The site on this target, an SRPBCC family protein from Desulfovibrio, combines β-strands with a helical surface where hydrophobic, polar and charged side chains lie close together. A binder must cover the greasy parts while replacing the hydrogen bonds that any buried polar group would otherwise make with water.

Target sequence: MIKMSLELPVNATPQNIWRVYREFSLRKQWETDLEALELDGPFTAGVGGTFLLTGMPPIRFVLTEVQPHRCFRDVVDLAGVGQLEFGHEIFEGDGQCFVRHSISFLLKSDEITGERYAFFQKVTKDLTDVLWRLKIVAESL

Starting binder, a 68-residue miniprotein: MIDFVADDAIDDDDDDAKGRKRGPAFRITLETDDDEGKEEAIEILMEHYEKLKKRAEENGIKIRIELE

Folding the sequences together gives this model.
């Protein structure tokens, strides 16, 4: 498993940060390549959906955890290779709100060891810029 | 596995073992179970550090880097 996390202080309430995730017009401001997001049902654990990213075929995901104003996680299955897990966490410490985004790559087997870091580098390349934009959007509300 | 443990030049106030509270910081963590890929993991980690470094300086915020 390879996992990367980025955590930033965000001067906004957990409720307003949650709006930035849940209101599509706000989400597009920080996830700028997101063209569409369709859920198969309510925004709860176990529900699947589809991302449409610029220049990509549709990507299926499943929500694995949803705690309003606190966190949500989703998983993309990479058929024959493994899984990507995307974590989104809102938390408070010492009067400061923080947001943590994480990407985990779980391989089904150890057969693809030499290429996993190049793939992981590609998947994580925008993690810093994406979370920074989220910080700016949330703090402007 | 020997984890990379480093405070860089701008992250030296993280003293949870002394009972002090953690101040606001940008935090980058990379975890890997592959000892042979540590150099590649460090390269990825440092790319993101470089992207944050200017923003941290402009905002007067410390960066903490962890490799596990």
């Amino acid at each position: 498993m390879i996992k990367m996390s980025l955590e930033l202080p965000v001067n906004a309430t957990p409720q307003n940060i949650w709006r930035v995730y849940r209101e599509f017009s706000l989400r597009k401001q920080w996830e700028t390549d997101l063209e569409a997001l369709e859920l198969d049902g309510p925004f709860t654990a176990g529900v699947g959906g589809t991302f449409l990213l610029t220049g990509m075929p549709p990507i299926r995901f499943v929500l694995t955890e949803v705690q309003p104003h606190r966190c949500f996680r989703d998983v993309v299955d990479l058929a024959g290779v493994g899984q990507l897990e995307f974590g989104h966490e809102i938390f408070e410490g010492d009067g400061q709100c923080f947001v943590r985004h994480s990407i985990s790559f779980l391989l089904k087997s150890d057969e693809i060891t030499g290429e996993r870091y190049a793939f992981f580098q590609k998947v994580t390349k925008d993690l810093t810029d994406v979370l920074w934009r989220l910080k700016i959007v949330a703090e402007s509300l | 596995m020997i984890d990379f443990v480093a405070d860089d030049a701008i992250d030296d106030d993280d003293d949870d073992a002394k009972g002090r509270k953690r101040g606001p910081a940008f935090r980058i963590t990379l975890e890997t179970d592959d000892d042979e890929g540590k150099e590649e993991a460090i390269e990825i980690l440092m790319e993101h550090y470089e992207k944050l470094k200017k923003r941290a300086e402009e905002n007067g915020i410390k960066i903490r880097i962890e490799l596990e």

All structures and binding outcomes here are computed predictions, and none was measured in an assay. Each trial edits the parent sequence, meaning the best binder so far, and is compared with it.

How does R22K/F26K alter the interaction between binder and target?

Prediction: It is greatly diminished. In the parent sequence, loop residue R22 forms a salt bridge with the target's E7, and F26, on the binder's second strand, rests against the target's L8, P9 and W132. A charge beside that hydrophobic patch may be costly, but the variant cannot be placed reliably, so its contacts are unknown.

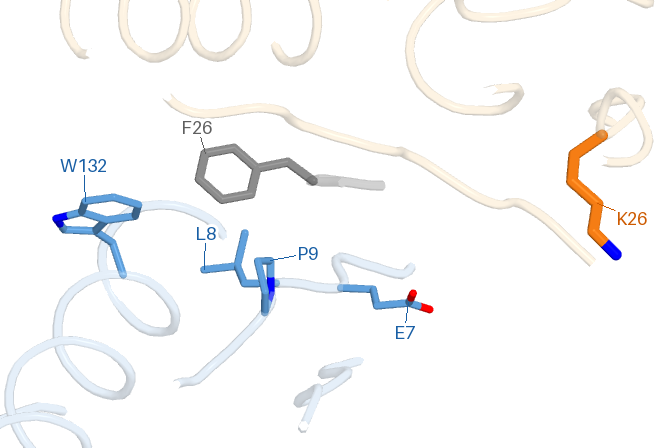
F26K overlaid on the earlier pose near target E7, L8, P9 and W132, with the old side chain gray, the new one orange and target residues blue. The close-ups each come from a single predicted structure, whose polar contacts are dashed; a bond that most other predictions lack is treated as absent in the text.

Is K21R/F26M/I44A expected to keep, gain or lose binding?

Prediction: It is likely to lose a great deal. The binder shifts, and its R27 and T29 lose their backbone hydrogen bonds to target E7 and S5. M26 moves to target L6, R21 leaves target D94, and A44, on the first helix, gives up isoleucine's contact with target Y117. Disturbed strand pairing plausibly contributes.

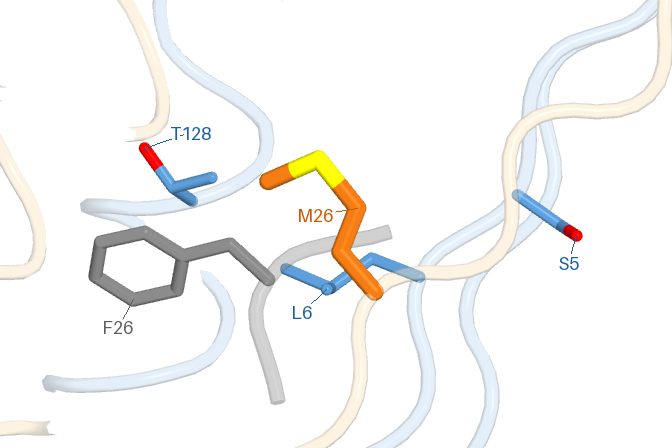
F26M near target S5, L6 and T128, with the old binder overlaid on the new pose.

Would ordering L30K/T32S/G37D give a better binder?

Prediction: No, a far worse one, with no dependable pose. Originally, strand residue L30 lies near target I2, M4 and F120, T32 hydrogen-bonds to target Y117, and loop residue G37 grazes that tyrosine. Two new charges in such hydrophobic surroundings may be hard to accommodate.

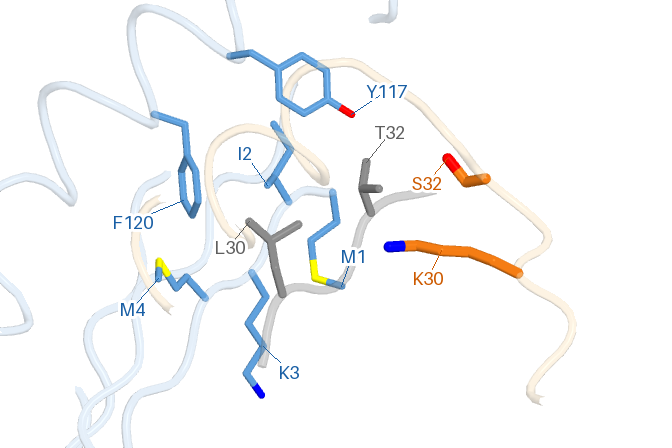
L30K and T32S overlaid on the earlier pose near target I2, M4, Y117 and F120.

F26W/R27M: keep or toss?

Prediction: Toss; binding worsens. W26 touches the same target residues as phenylalanine, so the larger ring finds no new partner. M27 preserves the backbone bond to target E7 but loses arginine's other contact with it, along with a positive charge suited to that glutamate. The binder's D34 also loses its salt bridge to target R116.

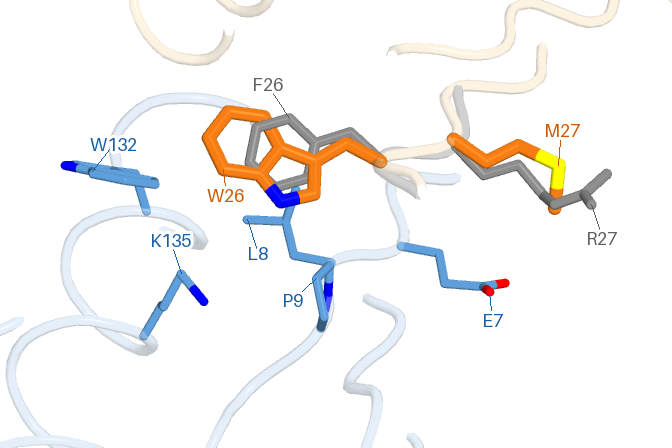
F26W and R27M beside target E7, L8, P9 and W132.

How should P24V/T29W/K51W rank against the parent sequence?

Prediction: Below it. W29 spreads over target S5, E7 and R100, while helix residue W51 reaches target D129 and W132. However, lysine's hydrogen bond to the target's K125 backbone disappears, and loop residue V24 lacks proline's contact with target P9. Aromatic bulk on largely polar surfaces apparently fails to compensate.

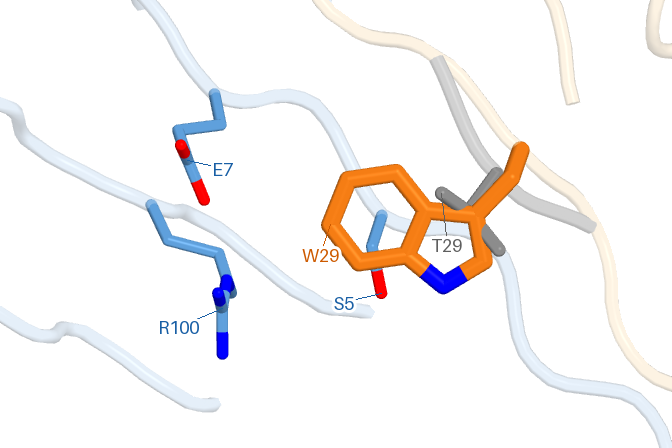
T29W beside target S5, E7 and R100.

What should T32F/K51Y/L52W do to binding strength?

Prediction: Probably weaken it. F32 cannot make threonine's hydrogen bond to target Y117 and only brushes target M1. Y51 bonds to target D129 instead of the K125 backbone, and helix residue W52 exchanges target L6 for M4. The larger rings may simply fit less well.

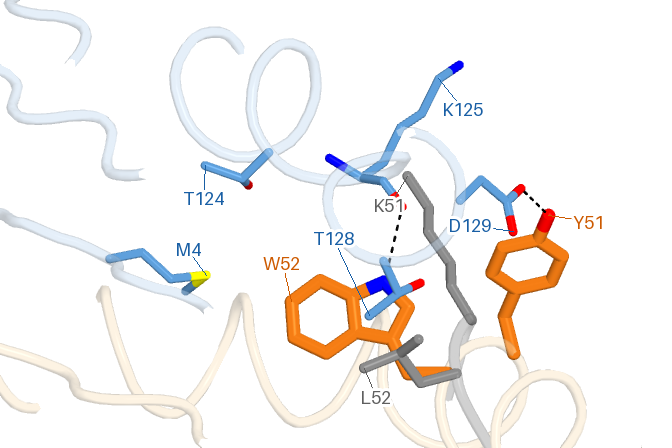
L52W and K51Y near target M4, K125, T128 and D129, with the old binder overlaid on the new pose.

How does A25M/D34V/E40F alter the interaction?

Prediction: It remains about the same. Loop residue V34 trades the salt bridge with target R116 for hydrophobic contact with target I112. Helix residue F40 retains target Y117 and adds G114, while strand residue M25 stays peripheral. The salt bridge seems replaceable, at least in this combination.

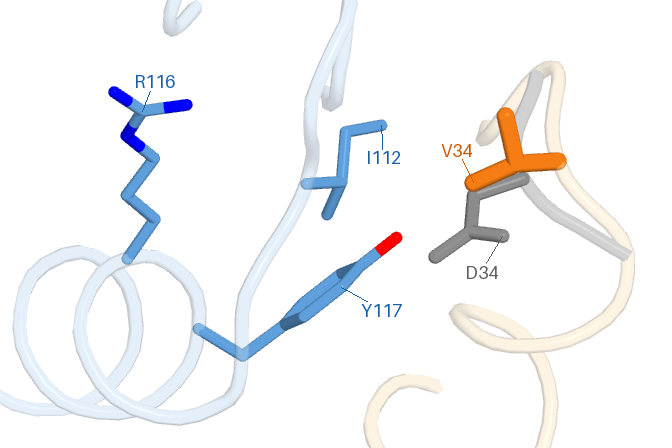
D34V near target I112, R116 and Y117.

Is A25S/D34P/R55K likely to keep, gain or lose binding?

Prediction: Likely to lose it. P34 also exchanges target R116 for I112, and S25 remains marginal. On the helix, K55 preserves arginine's salt bridge to target D129 and contact with W132. The binder's K21 and R22 lose their partners, but no single cause stands out.

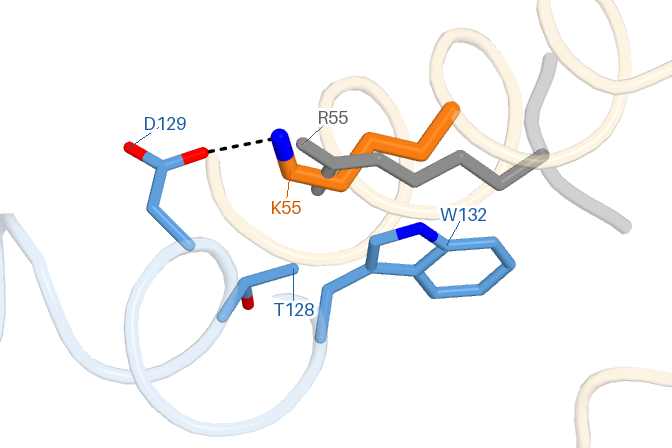
R55K beside target T128, D129 and W132.

Would F26G/T29I/A56Y be a better binder to order?

Prediction: Yes, a better binder, and it becomes the parent sequence. G26 largely vacates the target's L8, P9 and W132 patch. Helix residue Y56 now meets W132, which alanine did not, and the binder's L52 reaches target L8. I29, a good strand former, keeps the backbone bond to target S5. Removing one ring may let the helix settle in with another, although the edits cannot be credited separately.

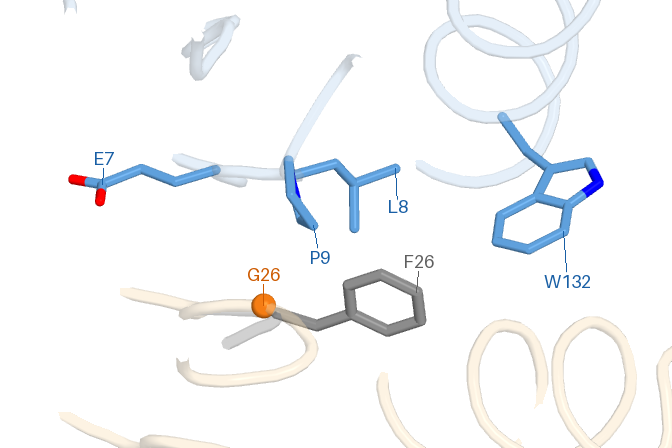
F26G near target E7, L8, P9 and W132.

A25L/H48F: keep or toss?

Prediction: Keep; binding improves, making this the new parent sequence. Helix residue H48 hydrogen-bonded to target T128 and the T124 backbone. F48 gives up both bonds and lies against target M4, T124 and L127, while the binder's I44 and L45 also reach M4. A nonpolar ring plausibly suits this pocket better. L25 makes only glancing contact, though it may contribute.

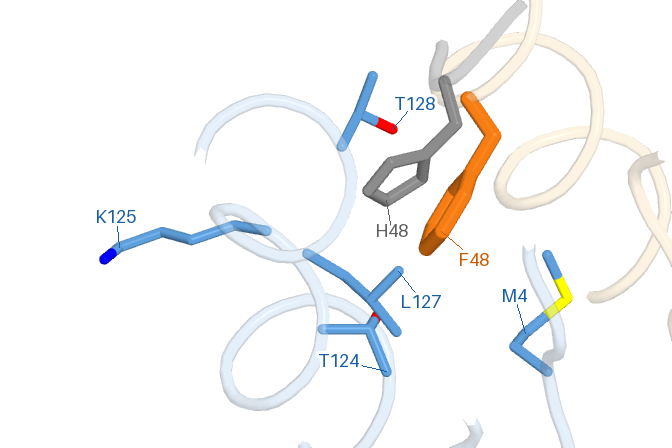
H48F among target M4, T124, K125, L127 and T128.

Where does D33T/R55K rank against the parent sequence?

Prediction: Lower. Loop residue T33 retains the hydrogen bonds to target M1, and K55 still engages target D129 and W132. The edited positions explain little, but the binder's I44 and L45 both lose target M4, suggesting a looser hydrophobic fit.

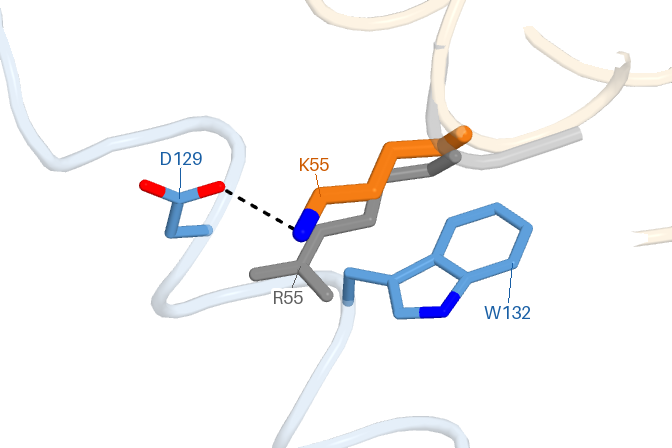
R55K beside target D129 and W132.

What effect, if any, should I44L/R55K have on binding strength?

Prediction: Probably almost none. L44 keeps target M4 and Q121 and swaps Y117 for F120, so a similarly sized hydrophobic side chain appears to serve. K55 again preserves the salt bridge to target D129.

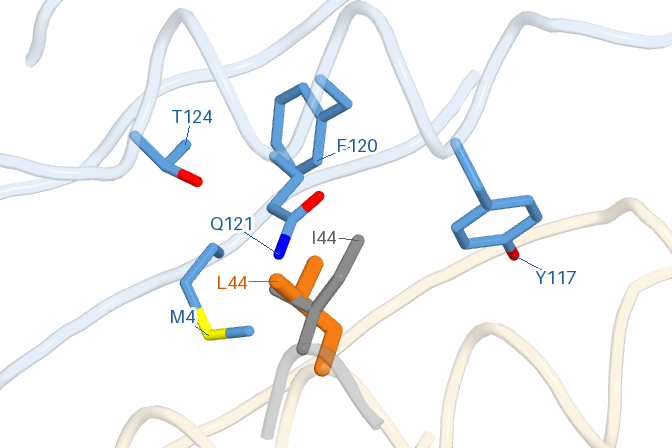
I44L among target M4, Y117, F120, Q121 and T124.

How does E36K/R55K/E68N change the interaction?

Prediction: It is diminished. Loop residue K36 only skims target E111, terminal N68 makes no lasting contact, and K55 holds its usual partners. Elsewhere, the binder's T32 loses its bond to target Y117, but these contacts do not clearly explain the decline.

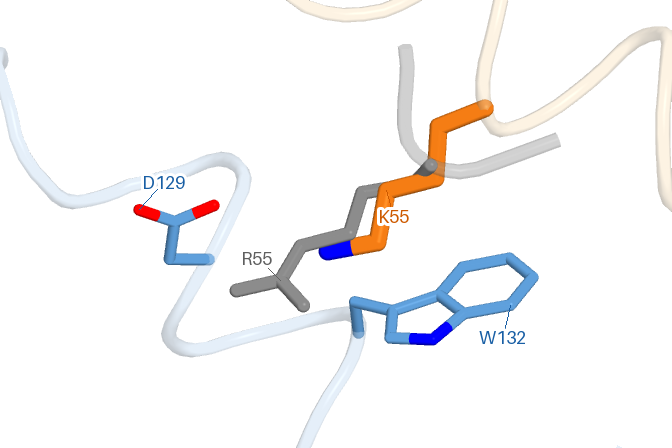
R55K next to target D129 and W132.

Should D33T/G37F/E40K keep, gain or lose binding?

Prediction: Likely to keep it. F37 reaches target I2, R116, Y117 and F120, where glycine offered little, while T33 and K40 retain target M1 and Y117, respectively. The binder's T32 switches its hydrogen bond from Y117 to the M1 backbone, and its I44 loses target M4. Gains and losses may cancel.

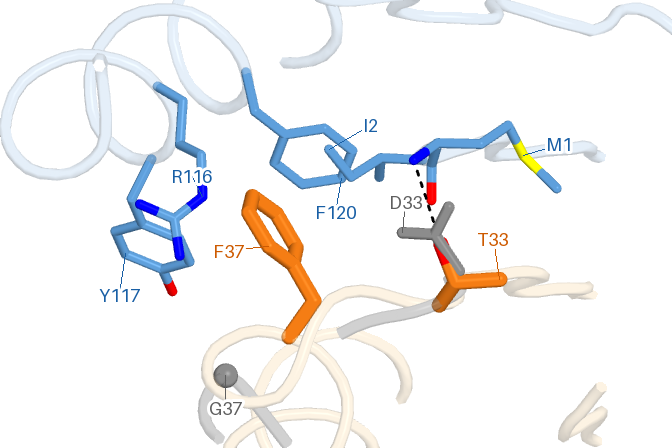
G37F and D33T near target M1, I2, R116, Y117 and F120.

Would ordering I28V/T32V/E40K improve on the parent sequence?

Prediction: No, it gives a worse binder. Strand residue V28 gains firmer contact with target M4, and K40 stays against target Y117. V32 also touches Y117, but valine replaces threonine's hydroxyl with a methyl and cannot hydrogen-bond to it, a plausible cost.

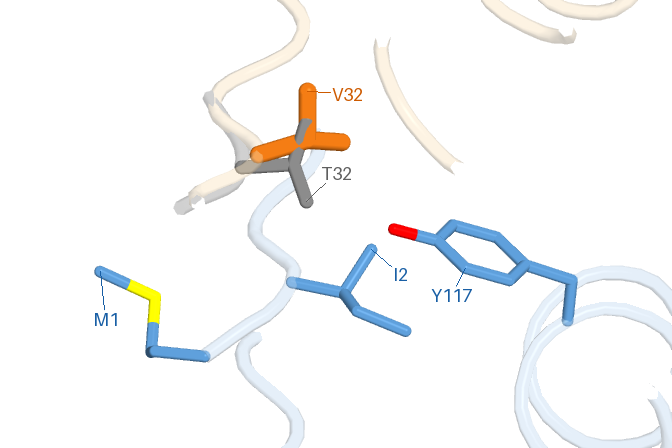
T32V near target M1, I2 and Y117.

I44T/R55K/N59L: keep or toss?

Prediction: Toss; binding worsens sharply. T44 hydrogen-bonds to target Q121 but abandons M4 and Y117, and the binder's E47 loses its own Q121 bond. K55 keeps its partners, and helix residue L59 settles against target W132. Since R55K was tolerated alongside I44L, lost hydrophobic bulk at 44 is the leading suspect.

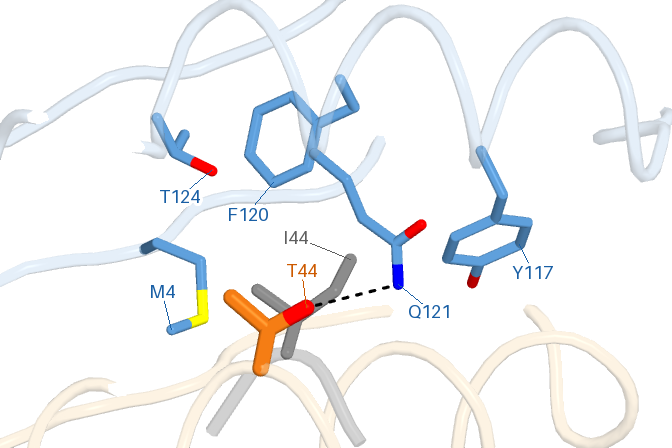
I44T among target M4, Y117, F120, Q121 and T124.

How should L25V/D34E rank against the parent sequence?

Prediction: Far below it. V25 remains peripheral, and the longer E34 keeps the salt bridge to target R116 while losing aspartate's close packing there. The binder's I44 loses target M4, and its R27 approaches the like-charged target R100. These modest changes hardly explain so large a drop.

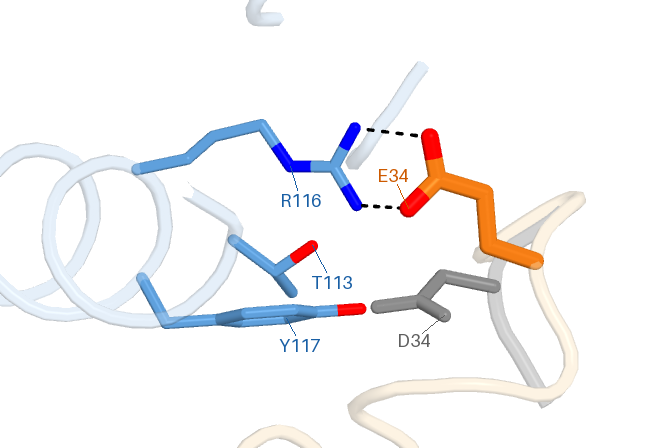
D34E near target T113, R116 and Y117.

What would P24V/T32V do to binding strength?

Prediction: Probably weaken it. V24 loosens proline's contact with target F98, V32 again touches target Y117 without a hydrogen bond, and the binder's I44 and L45 lose target M4. The missing hydroxyl may matter, though T32V is never tested alone.

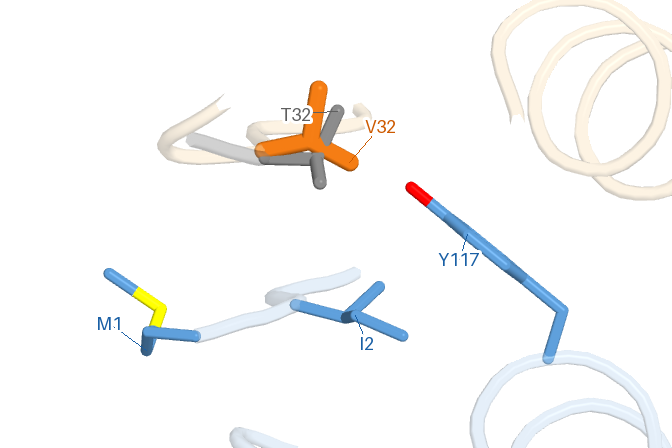
T32V beside target M1, I2 and Y117.

The best design overall carries A25L/F26G/T29I/H48F/A56Y. It has a confidently modelled interface and is predicted to bind far better than the starting binder.

Final sequence: MIDFVADDAIDDDDDDAKGRKRGPLGRIILETDDDEGKEEAIEILMEFYEKLKKRYEENGIKIRIELE

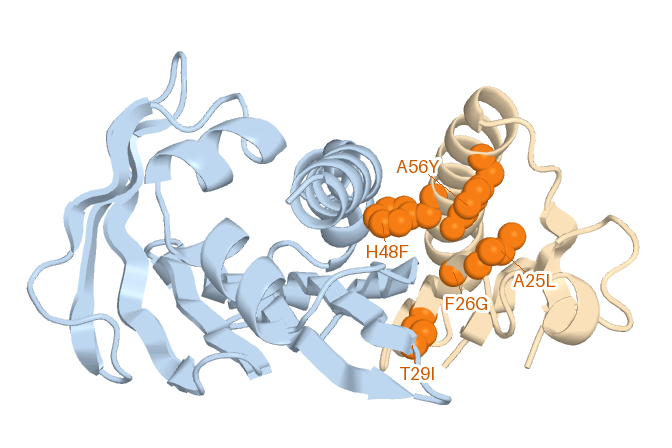
The final complex, with the target pale blue, the binder pale orange and side chains that differ from the start as orange spheres.

The predictions favor a binder that pairs a strand with the target and lays a helix alongside. Binder positions 27, 29, 31 and 33 make backbone hydrogen bonds to target E7, S5, K3 and M1. The helix is best served by isoleucine or leucine at 44 and phenylalanine at 48, covering target M4 with L45. Tyrosine at 56, introduced together with glycine at 26, joins L52 against target W132.

Around this core, the predictions favor threonine's hydroxyl at 32, near target Y117, and a positive charge at 55 for target D129, where lysine shows no advantage over arginine. They disfavor small or polar residues at 44, new charges near target I2, M4 and F120, and tryptophans that merely enlarge the contact surface. Because every trial combines edits, each of these preferences remains an inference.